# Reshaping a minibinder against a phage tail protein

The target is a putative tail component protein from unclassified Caudoviricetes, possibly a single domain of it.

Target sequence: MTLRWFGDPVLAGLEKAVMRGVVKGTERLRERMIERVMQPPKSGKLYRRGKGRMHQASAPGESPANDTGNLVRNITTKYDAGKLEGTVNVGTKYGRRLEYGFVGQDAAGRTYDVAPRPFARPSLQETTPEIRQGIVDEITKELNK

Starting 73-residue minibinder: DDDSFTISVKLPGTHTLLRILAELARKRGKPMSPKEAEELVAAFRRRLKERSDSDFFGYRPDPGRPKPPDDDE

Here is the predicted structure of the unmutated complex.
Amino acid sequence: MTLRWFGDPVLAGLEKAVMRGVVKGTERLRERMIERVMQPPKSGKLYRRGKGRMHQASAPGESPANDTGNLVRNITTKYDAGKLEGTVNVGTKYGRRLEYGFVGQDAAGRTYDVAPRPFARPSLQETTPEIRQGIVDEITKELNK
Amino acid sequence: DDDSFTISVKLPGTHTLLRILAELARKRGKPMSPKEAEELVAAFRRRLKERSDSDFFGYRPDPGRPKPPDDDE
């Protein structure tokens, strides 16, 4: 039996503990982003959607309002255990423009002044303390085994 | 002109800290008492607080043209 054999299982356990915390935290971040899209306030313009339906858009500064579900369906997670990393991906073509807005011109010369509809950074700010604590809790449990 | 983006949840520098924790645990040769475990976790927590949120979370901005909130249909 080699001395290094004892060290490797302890380190591997701690890496798994961190990864469990990262997974839980990443899913919580995704969940919070979806919550911000699905929940009030939405106090922007009303849009006609046919068949008598109306859609209440978000106002500048509010998180985006769910309309077709396309944004929410494209908020996904991926994990890389080797890096001890989780990612939340906003896979729509318009994701950053929702978050940050945009002022400028397109190739056709049309001028845009699109106000931000932040959802990702506020969700991160709200969940960061919980995510940090969750990782600490997993390490604590692992050390007490 | 893809305006998709990601947010990373990671713990940069954690491999080094985990290596230190594992070495301390291995040198003791048995499970830590609750007090010892709390002390090590407290040290780890202090190291986490020394790092900025940008070290803990990654964000990849990408400049692009404006696009409507909904695609053309």

The site centers on target strand Leu84–Val90, which pairs with the binder's first strand. Binder helix 1 lies against target Val10, Leu11, Leu14 and Val18, and helix 2 against target Val136 and Ile139. Binder loops bring acidic groups to target Arg96, Arg97 and Arg132.

All structures and binding effects here are computed, not measured in a laboratory. Each round swaps binder residues in the parent, the best design so far.

## Round 1: Val9→Arg/Asp62→Trp/Arg65→Asp/Pro66→Arg

With Val9→Arg/Asp62→Trp/Arg65→Asp/Pro66→Arg, the modelled interface deteriorates, and the parent stays. The variant cannot be placed reliably, so only the old contacts offer clues. Binder Val9 sits against target Thr26, probably a cramped spot for arginine. In the binder's loop, Asp62 pairs with target Arg96, the Arg65 backbone bonds to target Arg97, and Pro66 meets target Phe102 and Tyr112. Any of the swaps could be responsible.

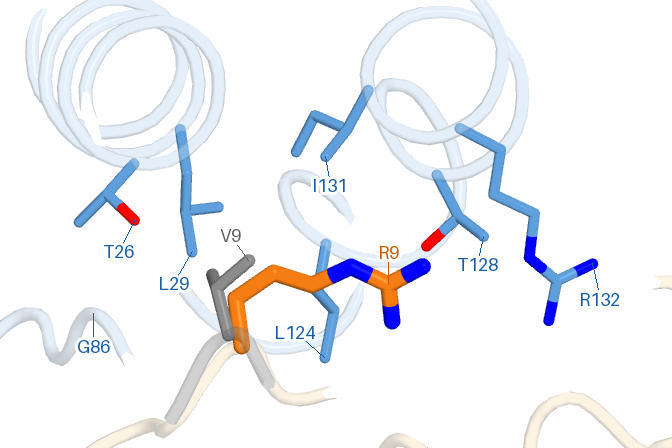
Val9→Arg near target Thr26 and Gly86, with the old side chain gray, the new one orange and target residues blue. Each close-up shows one of several predicted models, with close polar atoms joined by dashes; the text goes by what most predictions agree on, which may be fewer bonds.

## Round 2: Ala22→Ser/Asp70→Phe

Ala22→Ser/Asp70→Phe is computed to be roughly neutral and is not kept. In helix 1, serine gives up alanine's packing with target Val10 and Leu11. In the tail, phenylalanine removes a negative charge near target Asp67 but only grazes target Leu98. The binder shifts, and lost packing may offset relieved repulsion.

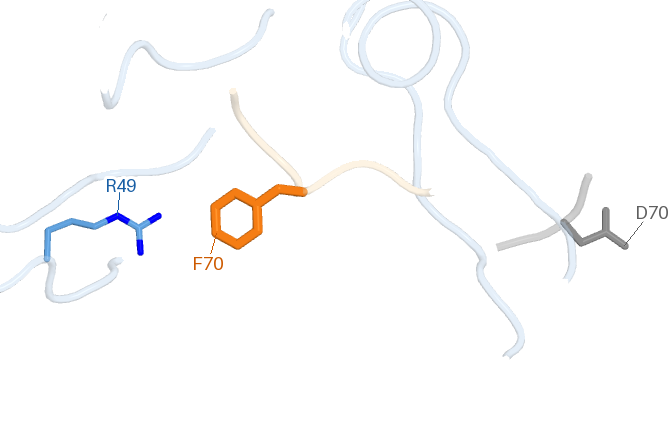
Asp70→Phe near target Arg49, with the old binder overlaid on the new pose.

## Round 3: Ile7→Val/Arg45→Asn

Ile7→Val/Arg45→Asn leaves predicted binding about the same, so the parent stands. Valine preserves strand pairing with target Val88 and contact with Leu29, but no longer reaches target Ala120 or Leu124. Helix 2's arginine has only marginal contacts to lose. New packing elsewhere, including binder Val9 against target Ile131, may compensate.

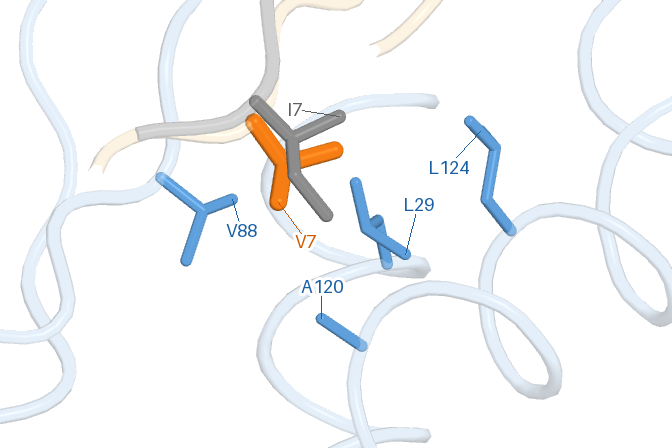
Ile7→Val among target Leu29, Val88, Ala120 and Leu124.

## Round 4: Val41→Leu/Phe44→Leu

The modelled interface holds level with Val41→Leu/Phe44→Leu, which is set aside. Both positions lie in helix 2. Leu41 meets target Val136 as valine does, while Leu44 loses the ring's contact with target Ile139. That contact seems dispensable, at least in this pairing.

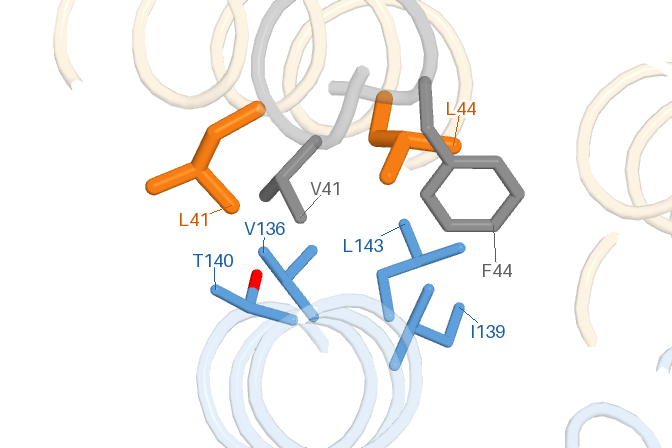
Val41→Leu/Phe44→Leu facing target Val136, Ile139, Thr140 and Leu143.

## Round 5: Lys10→His/Leu48→Phe/Lys49→Asp

Lys10→His/Leu48→Phe/Lys49→Asp is expected to give a stronger binder and becomes the parent. In helix 2, Leu48 only skims target Arg132, whereas phenylalanine lies against both that residue and target Ile135, adding a backbone hydrogen bond to the arginine. His10 keeps the strand's contact with target Glu85, and position 49 remains peripheral. The larger ring is a plausible contributor, though it is not tested alone.

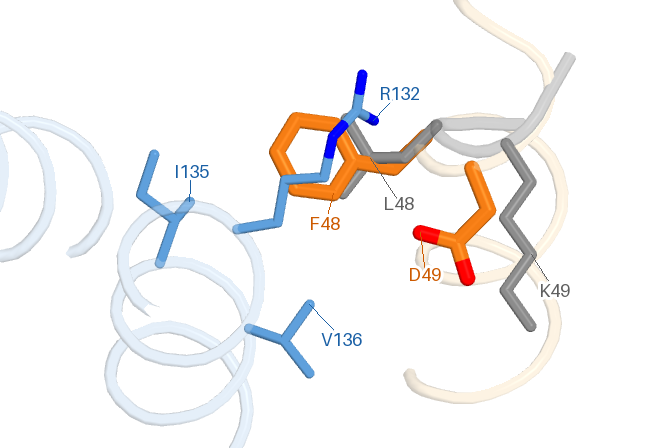
Leu48→Phe/Lys49→Asp beside target Arg132, Ile135 and Val136.

## Round 6: Leu11→Met/Ala25→Val

With Leu11→Met/Ala25→Val, the modelled interface improves, and both swaps carry forward. Valine's extra methyl groups let helix 1 rest on target Val10, which alanine hardly reaches. Met11, in the loop after the first strand, loses leucine's contact with target Ile135 and finds no stable replacement. The added helix packing may outweigh that loss.

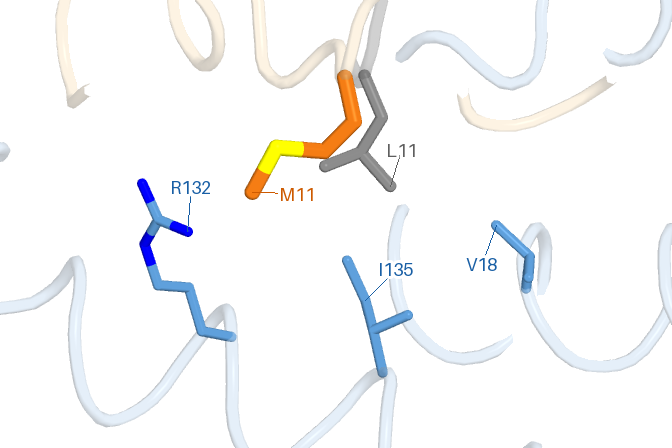
Leu11→Met near target Val18, Arg132 and Ile135.

## Round 7: Arg26→Tyr/Pro61→Met

Arg26→Tyr/Pro61→Met is computed to be unfavorable and is dropped. Tyrosine trades helix 1's salt bridge with target Asp8 for packing against target Phe6 and Gly7. In the loop, Met61 retains target Tyr100 and adds Arg121, but binder Tyr59 loses its hydrogen bond and packing with that tyrosine. The new contacts apparently do not repay the losses.

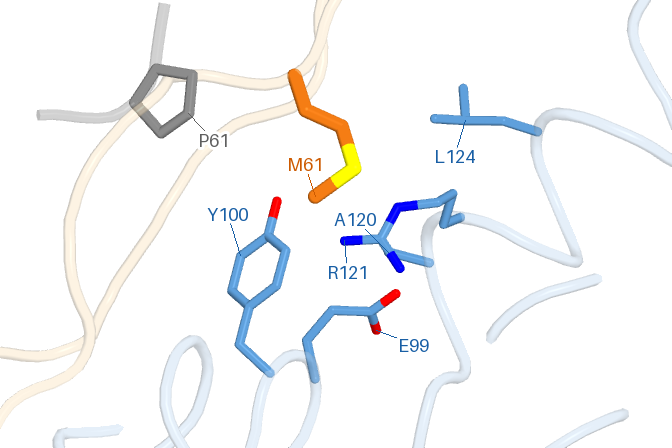
Pro61→Met near target Tyr100 and Arg121, with the old binder overlaid on the new pose.

## Round 8: Ala22→Met/Pro31→Glu

Ala22→Met/Pro31→Glu is expected to make a far weaker binder, and the parent stays. Alanine fits against target Val10 and Leu11, while methionine finds no lasting partner. Loop position 31 has none before or after. The pose moves, and binder His15 and Leu18 lose target Leu84 and Leu14, respectively. Methionine may be too bulky for helix 1 to seat, although removing proline could also alter the loop.

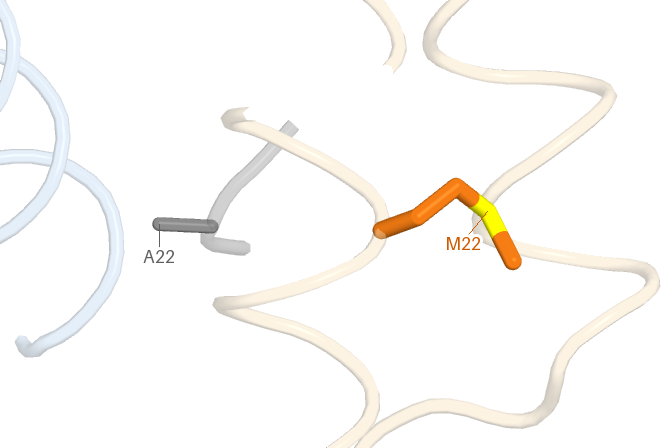
Ala22→Met, with the old binder overlaid on the new pose and no target residue close enough to draw.

## Round 9: Phe56→Gly/Arg65→Lys

The modelled interface deteriorates under Phe56→Gly/Arg65→Lys, so neither loop swap is kept. Glycine removes the ring lying on target Ile131 and probably loosens the backbone. Lysine abandons arginine's contacts with target Phe102 and Val103, merely brushing Arg96. The binder also shifts, and its Asp53 loses the salt bridge to target Arg132.

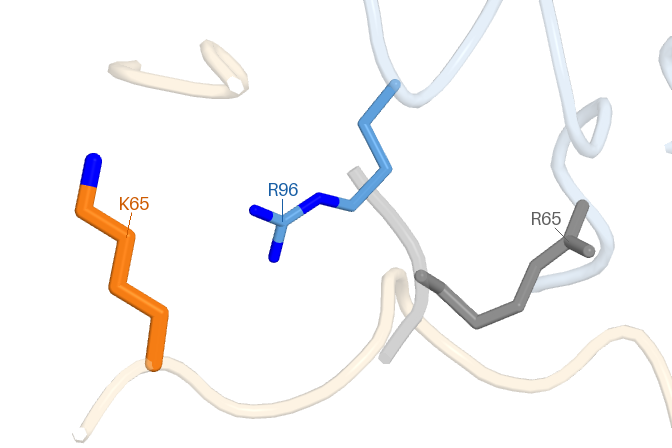
Arg65→Lys near target Arg96, with the old binder overlaid on the new pose.

## Round 10: Leu40→Lys/Glu73→Arg

Leu40→Lys/Glu73→Arg is computed to be unfavorable and is discarded. The terminal arginine finds target Tyr47, but Lys40 loses leucine's light touch on target Leu143. Elsewhere, binder Leu21 leaves target Leu14 and binder Phe48 leaves target Ile135. A charge in helix 2 might disturb how the helices sit together.

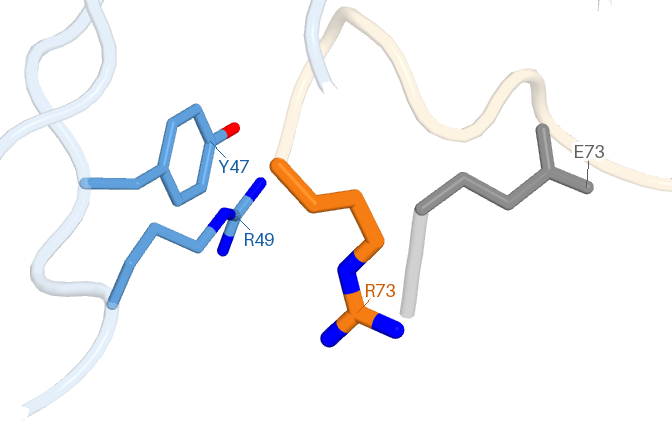
Glu73→Arg near target Tyr47 and Arg49, with the old binder overlaid on the new pose.

## Round 11: Leu21→Tyr/Leu40→Ala

With Leu21→Tyr/Leu40→Ala, the modelled interface deteriorates sharply, and the parent remains. No trustworthy pose emerges. In the parent, Leu21 on helix 1 meets target Leu14, and Leu40 on helix 2 skims target Leu143. Tyrosine could crowd the former site while alanine leaves a cavity. Both variants lacking Leu40 fare poorly, but neither isolates it.

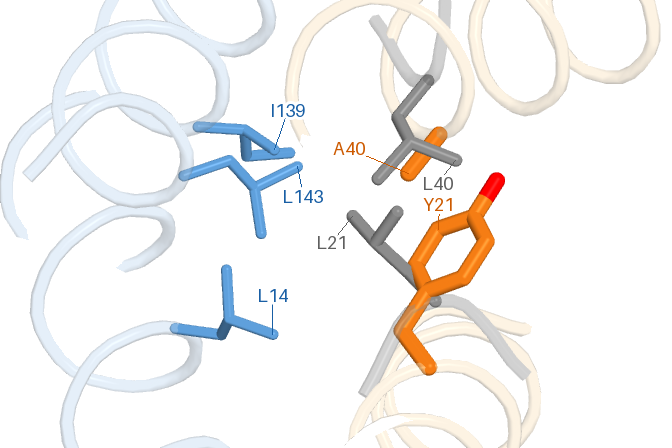
Leu21→Tyr/Leu40→Ala near target Leu14, Ile139 and Leu143.

## Round 12: Val9→Thr/Phe57→Tyr

Val9→Thr/Phe57→Tyr makes little computed difference and is not adopted. Threonine, shaped much like valine, keeps the strand pairing and adds hydrogen bonds to target Thr26 and Gly86. On the second strand, Tyr57 loses phenylalanine's contact with target Leu124. The effects may cancel, or the new bonds may only repay the cost of taking a hydroxyl out of water.

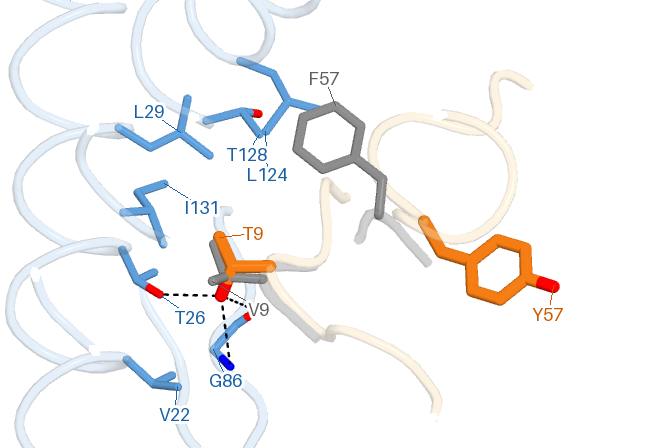
Val9→Thr/Phe57→Tyr near target Thr26, Gly86 and Leu124.

## Round 13: Thr6→Trp/Val41→Gln/Pro61→Lys

Thr6→Trp/Val41→Gln/Pro61→Lys is expected to yield a weaker binder and is dropped. Tryptophan spans target Thr87 and Asn89 along the strand. Gln41 meets target Val136 instead of Thr140, putting a polar group by a hydrophobic one, and loop residue Lys61 loses target Tyr100. The pose shifts, and binder Tyr59 loses its hydrogen bond to that tyrosine, as in round 7. Proline may help organize this segment.

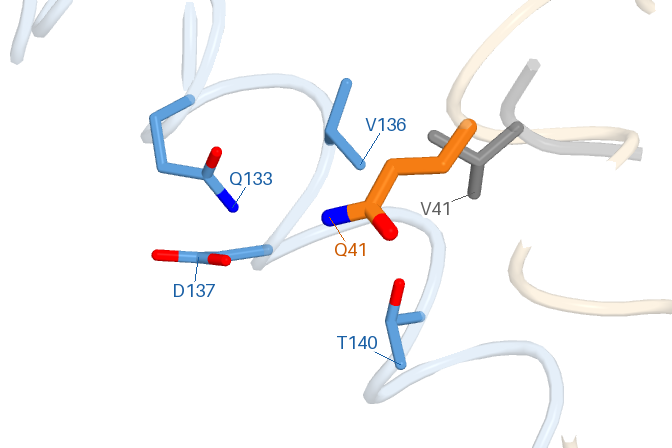
Val41→Gln near target Val136 and Thr140, with the old binder overlaid on the new pose.

## Round 14: Ser8→Ile/His15→Arg

Ser8→Ile/His15→Arg is computed to be favorable and becomes the parent. Isoleucine, whose branching suits a strand, extends the contact with target Glu85 to Thr87. In helix 1, arginine turns histidine's hydrogen bond with target Glu15 into a salt bridge while retaining target Gly82 and Leu84. Broader packing and charge pairing could both contribute.

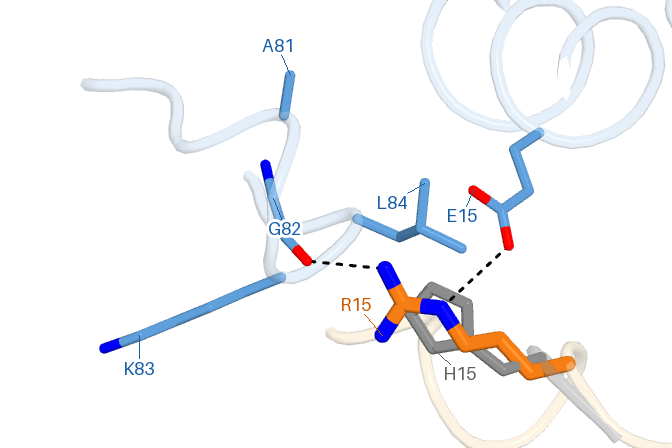
His15→Arg beside target Glu15, Gly82 and Leu84.

## Round 15: Pro12→Asn/Asp53→Asn/Asp71→Pro/Asp72→Asn

With Pro12→Asn/Asp53→Asn/Asp71→Pro/Asp72→Asn, the modelled interface improves, and the whole set is kept. Pro71 settles a previously unengaged tail position onto target Asp106 and Ala108, its backbone bonding to target Arg110. Loop residue Asn53 exchanges the salt bridge with target Arg132 for a hydrogen bond and meets target Thr128. At the start of helix 1, Asn12 loosens contact with target Lys83, while Asn72 stays free. A less acidic, better anchored tail is one possible explanation.

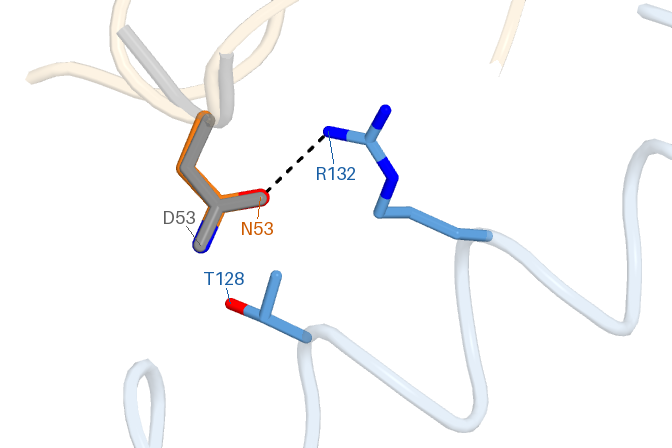
Asp53→Asn beside target Thr128 and Arg132.

## Round 16: Asp3→Leu/Phe48→Glu

Asp3→Leu/Phe48→Glu is computed to be strongly unfavorable, leaving the parent in place. Near the binder's N-terminus, leucine retains some packing but cannot replace aspartate's salt bridges with target Arg96 and Arg97. In helix 2, Glu48 loses the ring's hold on target Arg132, Ile135 and Val136, and forms no salt bridge with the arginine. A charged anchor and a hydrophobic one seem to fail together.

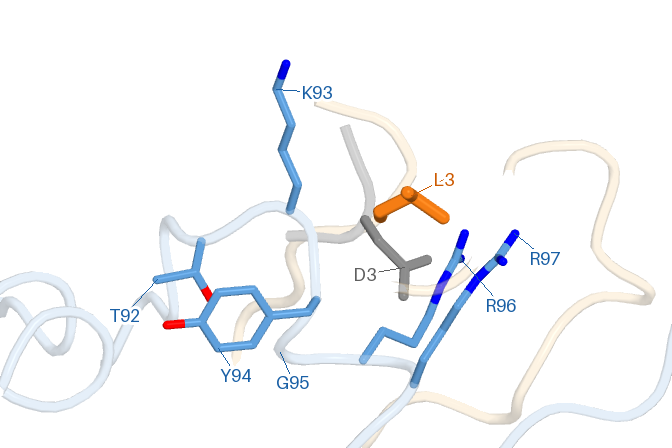
Asp3→Leu near target Lys93, Arg96 and Arg97.

## Round 17: Leu18→Met/Glu73→Gln

After Leu18→Met/Glu73→Gln, predicted binding is essentially unchanged, and the parent stands. Methionine covers the same target residues as leucine, Leu14, Glu15 and Val18, suggesting that either hydrophobic chain suits this helix 1 position. The terminal glutamine only grazes target Lys93.

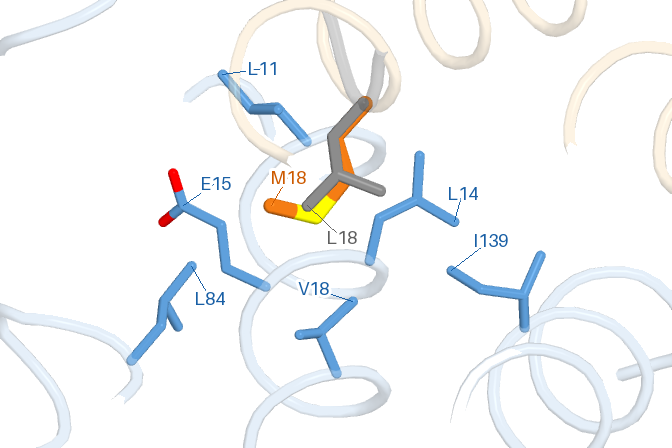
Leu18→Met against target Leu14, Glu15 and Val18.

## The resulting design

The best design comes from round 15 and carries the swaps of rounds 5, 6, 14 and 15. It is expected to be a far stronger binder than the start, and its interface is confidently modelled.

Final sequence: DDDSFTIIVHMNGTRTLLRILAELVRKRGKPMSPKEAEELVAAFRRRFDERSNSDFFGYRPDPGRPKPPDPNE

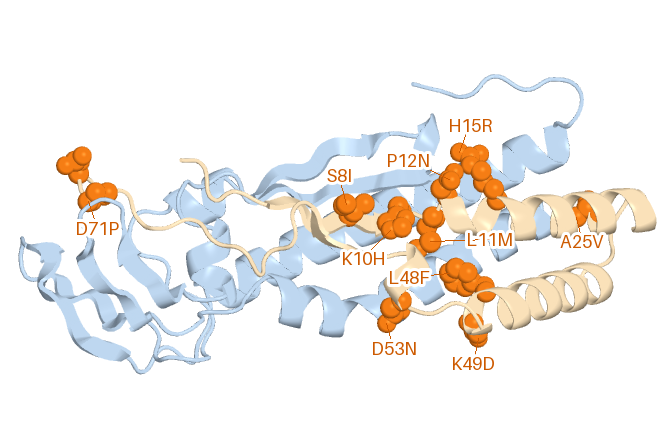
The final complex, with the target pale blue, the binder pale orange and side chains that differ from the start as orange spheres.

## What this target wants

The predictions favor a binder strand paired with target Leu84–Val90, with hydrophobic side chains at binder positions 5, 7 and 8 and a compact, branched one at 9. On helix 1, they favor leucine or methionine at 18, leucine at 21, a small residue at 22 and valine at 25, covering the target's Val10–Val18 surface. On helix 2, they favor Phe48 against target Arg132, Ile135 and Val136, with the binder's Phe56 and Phe57 rings alongside.

Around this core, the models favor matched charges: binder Asp3 with target Arg96 and Arg97, binder Arg15 with target Glu15, and binder Arg26 with target Asp8. Neutral asparagine serves at binder position 53, and proline at 71 rests by target Asp106.

Because the swaps come in groups, individual preferences remain inferences. The predictions argue against bulk at binder positions 21 and 22, charge at 9, 40 and 48, and giving up the binder's Asp3, Arg26, Leu40, Phe56 or Pro61.